A nanobody against a putative Se/S carrier protein-like domain-containing protein

Here is the target sequence: MKKEYVLAFSSFYKASYAQEKLAEHGMRAAVRKLPPELMKSCGYALYLVTSSIQSAADILEKNEIDFRGAYEIGDTGGKNVYRRVL

And here is the starting nanobody: QVQLQESGGGLVQPGGSLRLSCAASGFTISKAFMSWVRQAPGEGREWVSSILGPRGTTKYADSVKGRFTIARDNVKNTLYLLMDSLKSDDTAVYYCARIVFRGRNIHISWGQGTQVTVSS

A model of the two together, with the target as the first chain:
């Protein structure tokens, strides 16, 4: 079952590189600014829909691309909520 | 040793076109994360465009979409920025950059820059 996730990155370049590596493995993702709920300062997010966030994380680890966290996106009362899963 | 040398800048009228070149040595451009970044007088550096990895995925800042095209020639190991419909706001020094990821850190190799001036 596919769920929506956000991976948090410290820079646009890291998020863009991560997006490219996921695409090489058939995983589509979008680069956007981090939602306000997930950041103390500026940052970038990779939004993806997948059945296995661990597979995405493994791809990034093999390519030495670190990220600050992975969050499952849920909805409570019409607002996005984020649950850290990695 | 990594080297990046930009060329092709100059003075152009609004609506005009230029092609910037960046000759790269010390690495293979076809596998690299390459970017164009510009800096207007008194401003910080502004990302313009990138071309990434073997697939050649391209990305553009909103301010240049539809007007600029990033390209590379893997045989000549050269990066290009084709600039059309130039405006005065495009006046800047344009830098070629290679982005390298080293664990948690990012290292950017910069060229010397080439001046683009768009004036009426």
């Amino acid at each position: 079952m596919k769920k929506e996730y956000v991976l948090a990155f410290s820079s646009f370049y890291k998020a863009s590189y991560a997006q490219e590596k996921l695409a090489e493995h058939g995983m589509r993702a979008a680069v956007r600014k981090l939602p306000p709920e997930l950041m103390k300062s500026c940052g970038y997010a990779l939004y993806l829909v997948t059945s296995s966030i661990q597979s995405a994380a493994d791809i990034l680890e093999k390519n030495e691309i670190d990220f600050r966290g992975a969050y499952e996106i849920g909805d409570t009362g019409g607002k996005n909520v984020y649950r850290r899963v990695l | 040793q990594v080297q990046l040398q930009e060329s092709g800048g100059g003075l152009v009228q609004p609506g005009g076109s230029l092609r910037l070149s960046c000759a790269a040595s010390g690495f293979t451009i076809s596998k690299a994360f390459m970017s164009w970044v510009r800096q207007a007088p008194g401003e910080g550096r502004e990302w313009v465009s990138s071309i990434l990895g073997p697939r050649g995925t391209t990305k553009y800042a909103d301010s240049v979409k539809g007007r600029f095209t990033i390209a590379r020639d893997n045989v000549k190991n050269t990066l290009y920025l084709l600039m059309d419909s130039l405006k005065s706001d495009d006046t800047a020094v344009y830098y070629c950059a290679r982005i390298v990821f080293r664990g948690r850190n990012i290292h950017i190799s910069w060229g010397q820059g080439t001046q683009v001036t768009v004036s009426s």

The site on this putative Se/S carrier-like protein was largely helical, running from F12 to E24, with loop residues S11 and E64 to D66 nearby. It offered aromatic rings at F12, Y13 and Y17, a positive charge at K14 and a negative one at E20. Numbering is sequential along each chain and follows no antibody scheme.

From the nanobody's side, F33 in CDR1 lay against target Y13, S16 and Y17, while framework W47 met target F12. CDR2 brought L52, R55, T57 and K59 to the region of target S16, Q19 and E20. CDR3 spread I99, F101, R104 and I106 across target Y13, K14, Y17 and D66.

All the structures and binding outcomes here came from computation, and none was measured. In each round, a mutation was made in the best design so far, the template, and judged against it.

1. We begin in CDR2 with K59→S, which ranked lower than the template. The lysine had rested against target S16 and made a hydrogen bond to target Q19. Serine can form hydrogen bonds too, but it was probably too short to span that gap. The variant could not be placed reliably, so its own contacts were unknown.

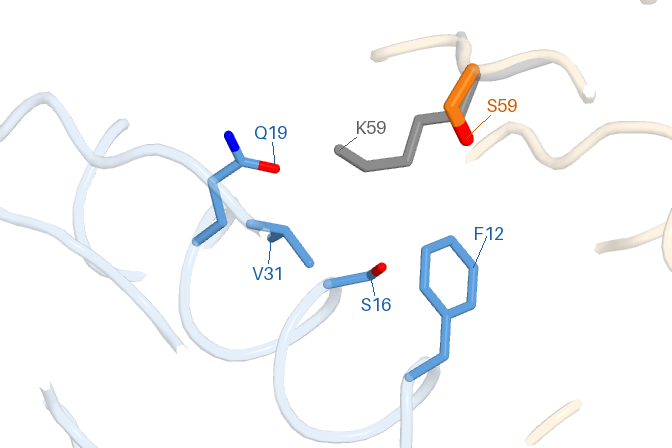
K59→S laid onto the template's pose, with the old side chain gray, the new one orange, and target F12, S16, Q19 and V31 blue. Dashes in these pictures mark polar contacts in a single prediction; only those that persist from model to model count as bonds in the text.

2. F33→V, in CDR1, scored far below the template. Phenylalanine had presented a broad ring to target Y13, S16 and Y17. No dependable structure emerged for valine, but the result suggested that a small hydrophobic group could not cover the same surface.

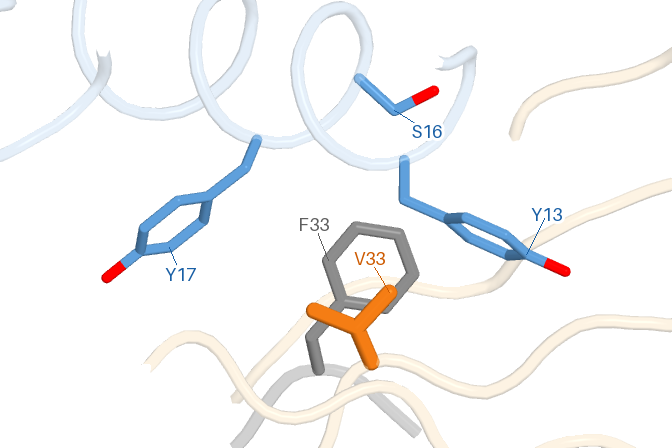
F33→V beside target Y13, S16 and Y17.

3. With F33→K, the nanobody was expected to be a much weaker binder. Its placement was uncertain. Lysine has length, but it would put a flexible, charged chain where a flat ring had met two target tyrosines, presumably a poor exchange.

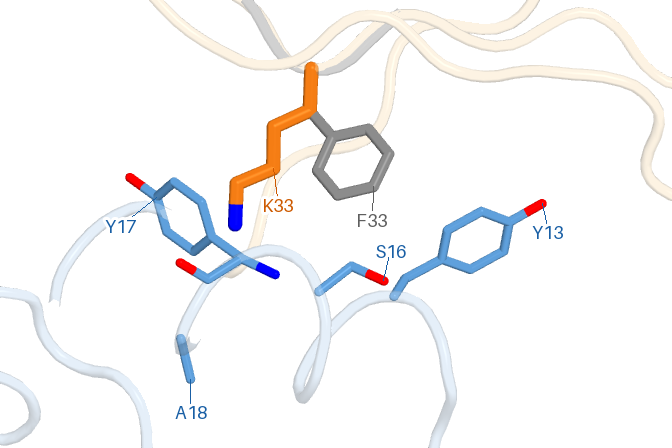
F33→K overlaid on the template's pose, near target Y13, S16, Y17 and A18.

4. L52→H, back in CDR2, underperformed badly in silico. Leucine had sat against target S16 and E20. Histidine's rigid, polar ring may have fitted that space poorly, although there was no trustworthy complex in which to check.

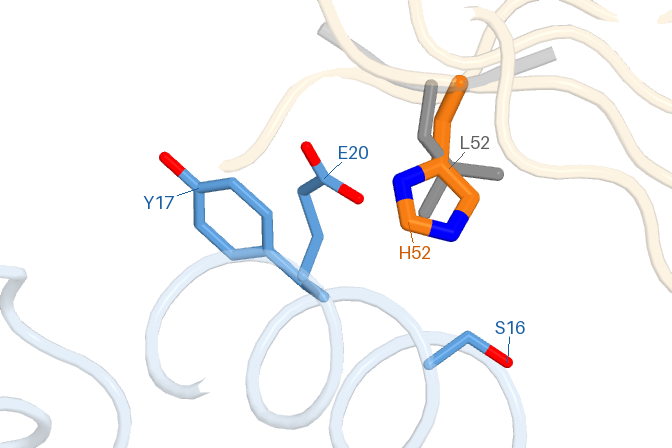
L52→H with target S16, Y17 and E20.

5. F33→T ranked far lower than the template and left the binding geometry unresolved. Threonine is shaped much like valine, with a hydroxyl replacing one methyl. The likely difficulty was again the loss of ring contact with target Y13 and Y17.

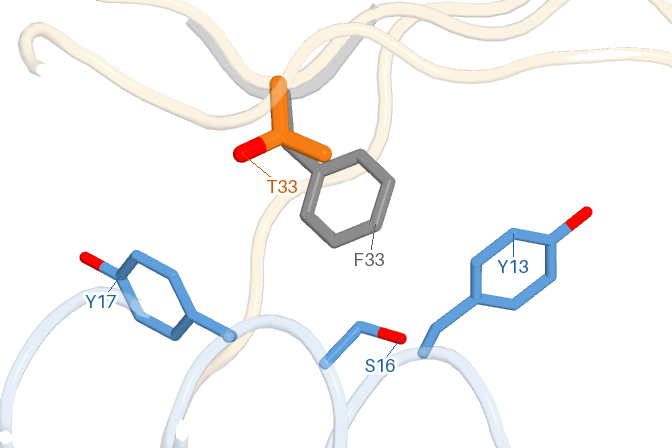
F33→T superimposed on the template's pose, with target Y13, S16 and Y17.

6. K59→Q scored below the template. Glutamine is longer than serine and can donate a hydrogen bond, so one might imagine it reaching target Q19. The prediction was too uncertain to say, but both mutations pointed toward a role for lysine's full reach or its charged tip.

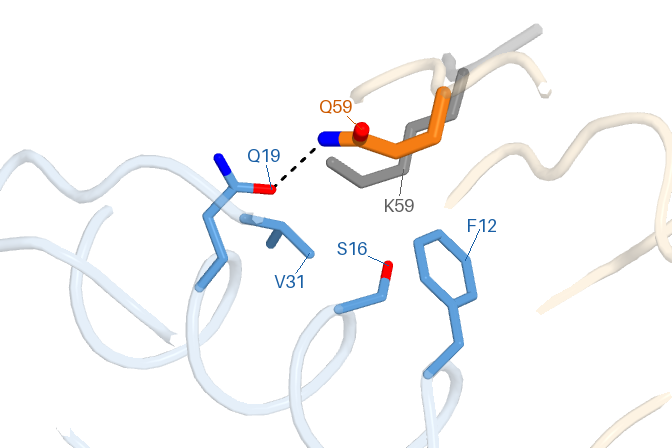
K59→Q among target F12, S16, Q19 and V31.

7. R55→Y, also in CDR2, was expected to give a weaker binder. Arginine had both leaned on target E20 and formed a salt bridge with it. Tyrosine's position could not be established, but a neutral ring cannot supply that charge pairing, which plausibly explained the drop.

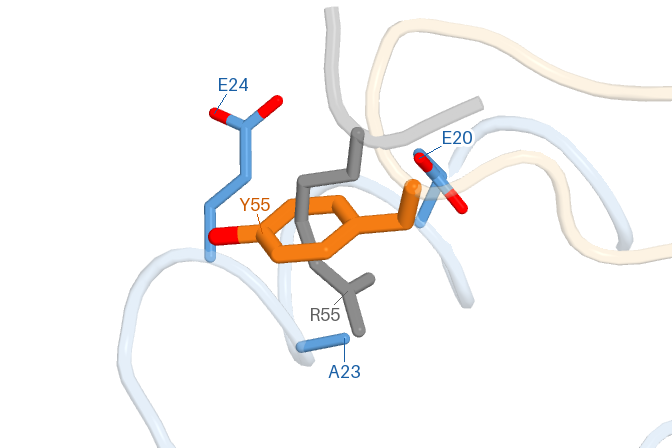
R55→Y near target E20, A23 and E24.

8. L52→I outperformed the template in silico and was carried forward. Where leucine had touched target S16 and E20, isoleucine touched only E20, while nanobody W47 gained contact with target Y13. These side chains differ only in where they branch, so the new shape may have let the nanobody settle differently. The contacts at position 52 alone did not explain the gain.

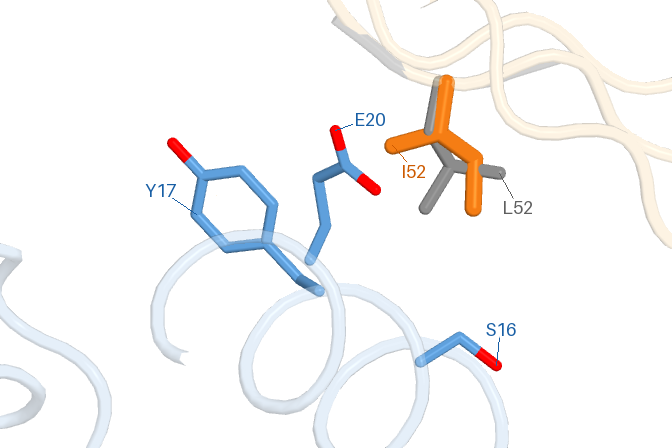
L52→I beside target S16, Y17 and E20.

9. On the template now carrying I52, K59→Y ranked far lower. Lysine's contact with target S16 and its hydrogen bond to Q19 had persisted in that template. The variant had no convincing docked arrangement, perhaps because a stiff ring could not follow lysine's path, even with a hydroxyl at its end.

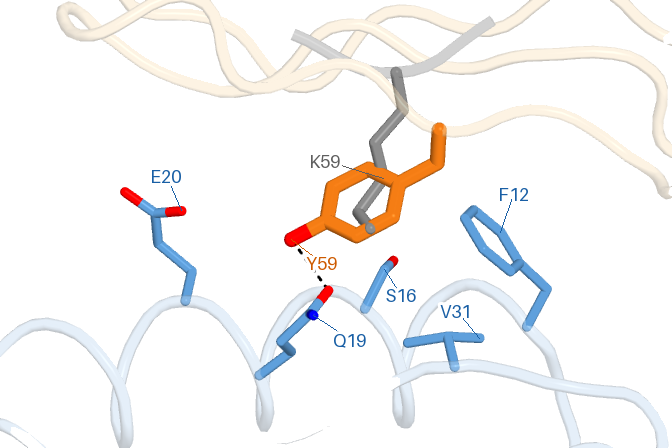
K59→Y with target F12, S16, Q19, E20 and V31.

10. K59→F underperformed by a wide margin in silico, and its orientation remained in doubt. Phenylalanine has no side-chain donor for target Q19. Taken together, the mutations at this position suggested a preference for a long, flexible, positively charged donor.

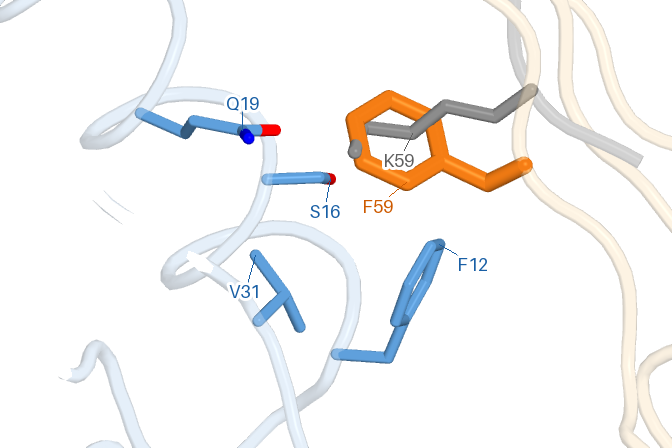
K59→F near target F12, S16, Q19 and V31.

11. R55→G scored far below the template. Glycine removed the entire side chain that had paired with target E20, and it may also have loosened CDR2. Without a reliable structure, those effects could not be separated, though the missing charge was common to glycine and tyrosine.

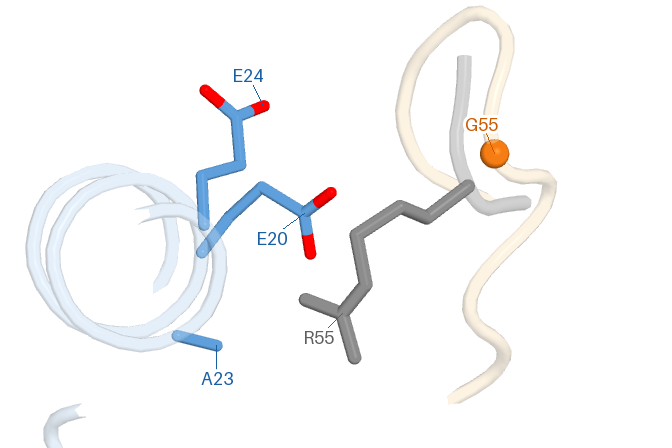
R55→G alongside target E20, A23 and E24.

12. After F33→H, the design was expected to be a far weaker binder, and no clear binding mode was found. Histidine retained an aromatic ring, but a smaller and more polar one. The surface formed by target Y13 and Y17 apparently preferred phenylalanine's combination of breadth and hydrophobicity.

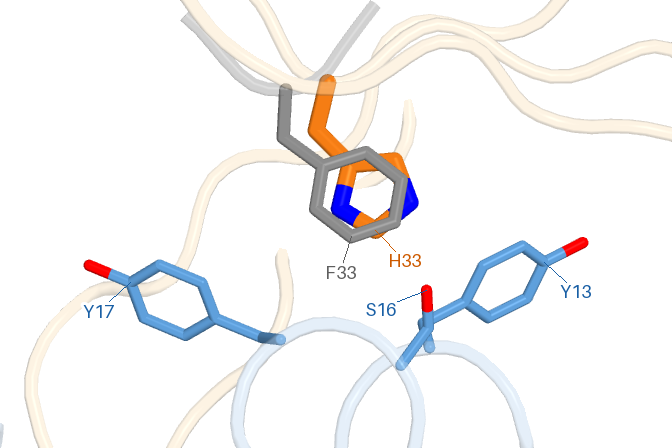
F33→H with target Y13, S16 and Y17.

13. Moving to CDR3, I106→V ranked about level with the template, which kept I106. Both side chains lay against target K14. Isoleucine's extra carbon therefore seemed to contribute little to that contact.

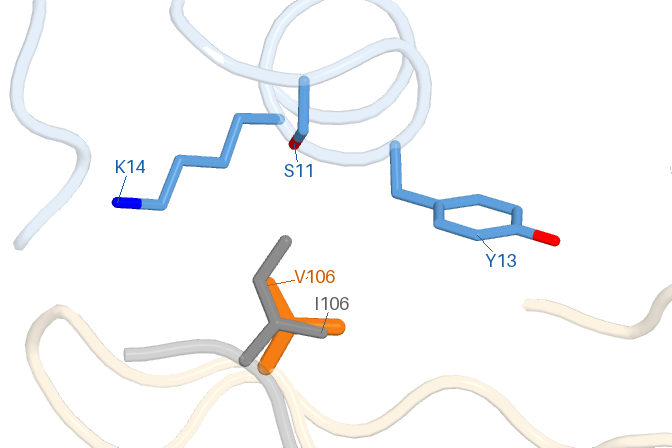
I106→V beside target S11, Y13 and K14.

14. F101→D, in the same loop, heavily underperformed in silico. The ring had nestled against target Y13, K14 and Y17. Aspartate might look like a partner for that lysine, but no credible complex supported the idea. More likely, it gave up nonpolar contact and brought a charge that was costly to bury.

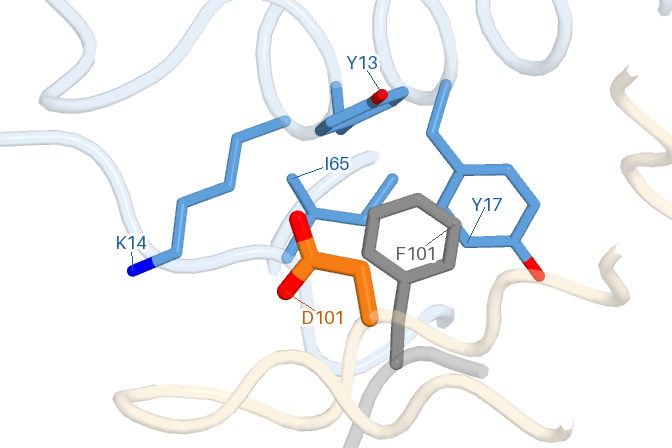
F101→D among target Y13, K14, Y17 and I65.

15. I52→R ranked much lower than the template. Isoleucine had touched target E20, with which arginine could in principle pair, but the variant's contacts could not be determined. Nanobody R55 already engaged that glutamate, and another long cation may have crowded a space suited to a compact hydrophobe.

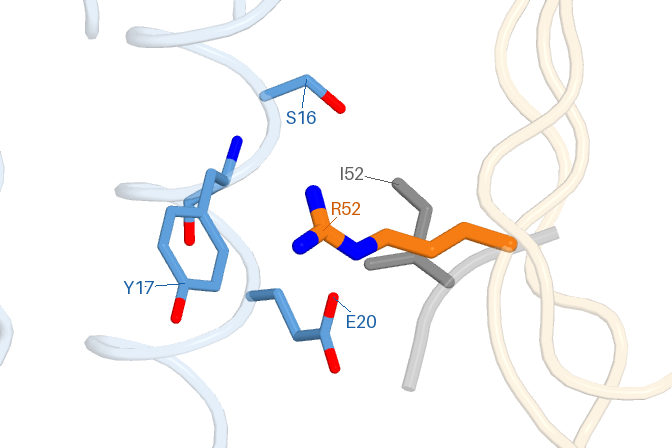
I52→R near target S16, Y17 and E20.

16. I106→E scored above the template and joined I52 in the new one. Isoleucine's contact with target K14 gave way to a hydrogen bond from glutamate to target S11. Elsewhere, nanobody I52 reached target S16, nanobody R55 hydrogen-bonded to the backbone of target A23, and nanobody I108 met target Y13. The new polar bond and these adjustments probably shared the benefit. Target K14 might also have favored a nearby acid, but no salt bridge to it appeared.

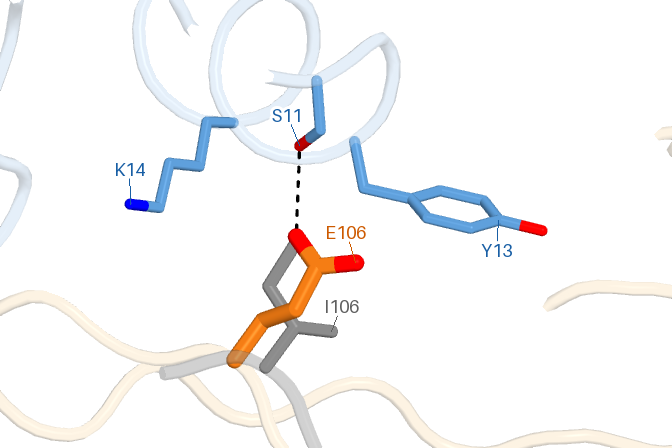
I106→E with target S11, Y13 and K14.

17. F101→I was expected to make a stronger binder, and it too entered the template. Isoleucine kept the contacts with target Y13, K14 and Y17 and added target I65. Nanobody G103 gained a backbone-to-backbone hydrogen bond with target D66, and nanobody I52 met target Y17. In exchange, nanobody F33 lost touch with target S16, and nanobody R55 lost its close packing with target E20 while keeping the salt bridge. The smaller side chain may have let CDR3 approach the target's loop more closely.

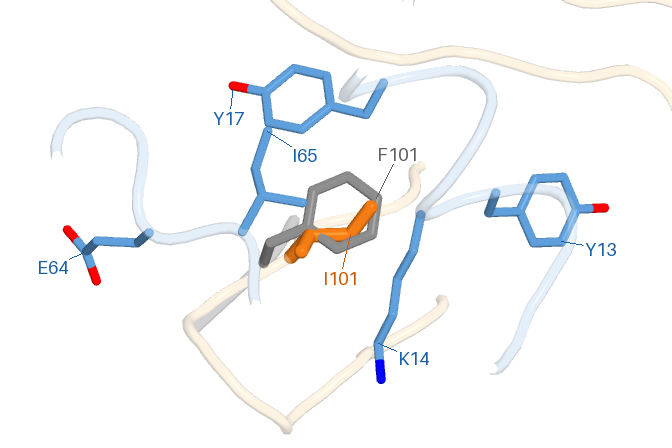
F101→I among target Y13, K14, Y17, E64 and I65.

18. I101→D scored far below this template, so I101 stayed. Isoleucine had fitted among target Y13, K14, Y17 and I65, whereas the aspartate variant could not be positioned with any certainty. As in round 14, a short, charged side chain seemed ill suited to these largely nonpolar contacts.

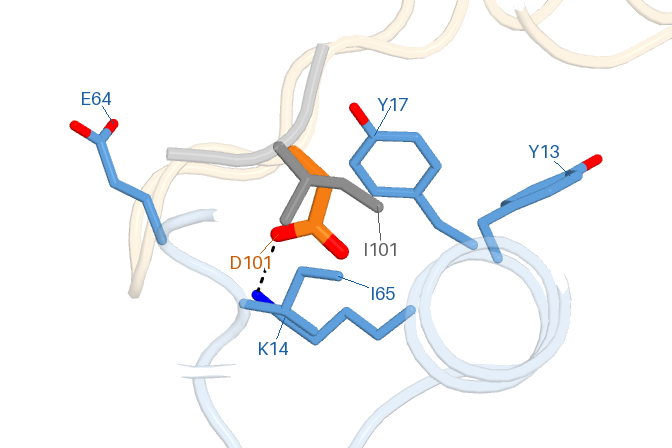
I101→D beside target Y13, K14, Y17, E64 and I65.

The best design overall was therefore the one from round 17, carrying L52→I + F101→I + I106→E. It ranked far higher than the starting nanobody, and its interface was predicted with confidence.

Here is its sequence: QVQLQESGGGLVQPGGSLRLSCAASGFTISKAFMSWVRQAPGEGREWVSSIIGPRGTTKYADSVKGRFTIARDNVKNTLYLLMDSLKSDDTAVYYCARIVIRGRNEHISWGQGTQVTVSS

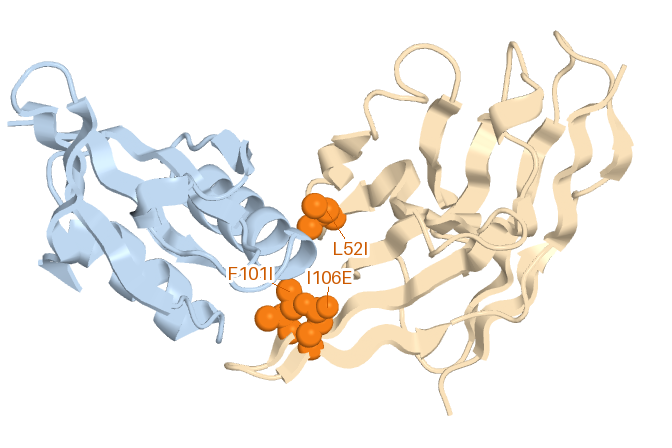
The whole final complex, with the target pale blue, the nanobody pale orange, and the side chains that differ from the start as orange spheres.

So what did this target want from a binder? Around target Y13 and Y17, the predictions favored hydrophobic side chains of particular shapes: phenylalanine at nanobody position 33, and isoleucine at 52 and 101. Nanobody W47, I99 and I108 also lay against target Y13, although they were never varied.

Around that core, the predictions favored specific polar partners: nanobody R55 for target E20, nanobody K59 for target Q19, and nanobody E106 for target S11. In the final model, nanobody T57 also hydrogen-bonded to target E20, while the backbone of nanobody G103 and R104 bonded with target K14, E64 and D66. Those positions went untested as well.

The changes to avoid, by these predictions, were small or polar residues at nanobody position 33, histidine or arginine at 52, loss of the positive charge at 55, and shorter or aromatic replacements at 59. Aspartate at 101 also fared poorly despite the neighboring target K14, so an opposite charge nearby was not reason enough to give up a well-fitted hydrophobic contact.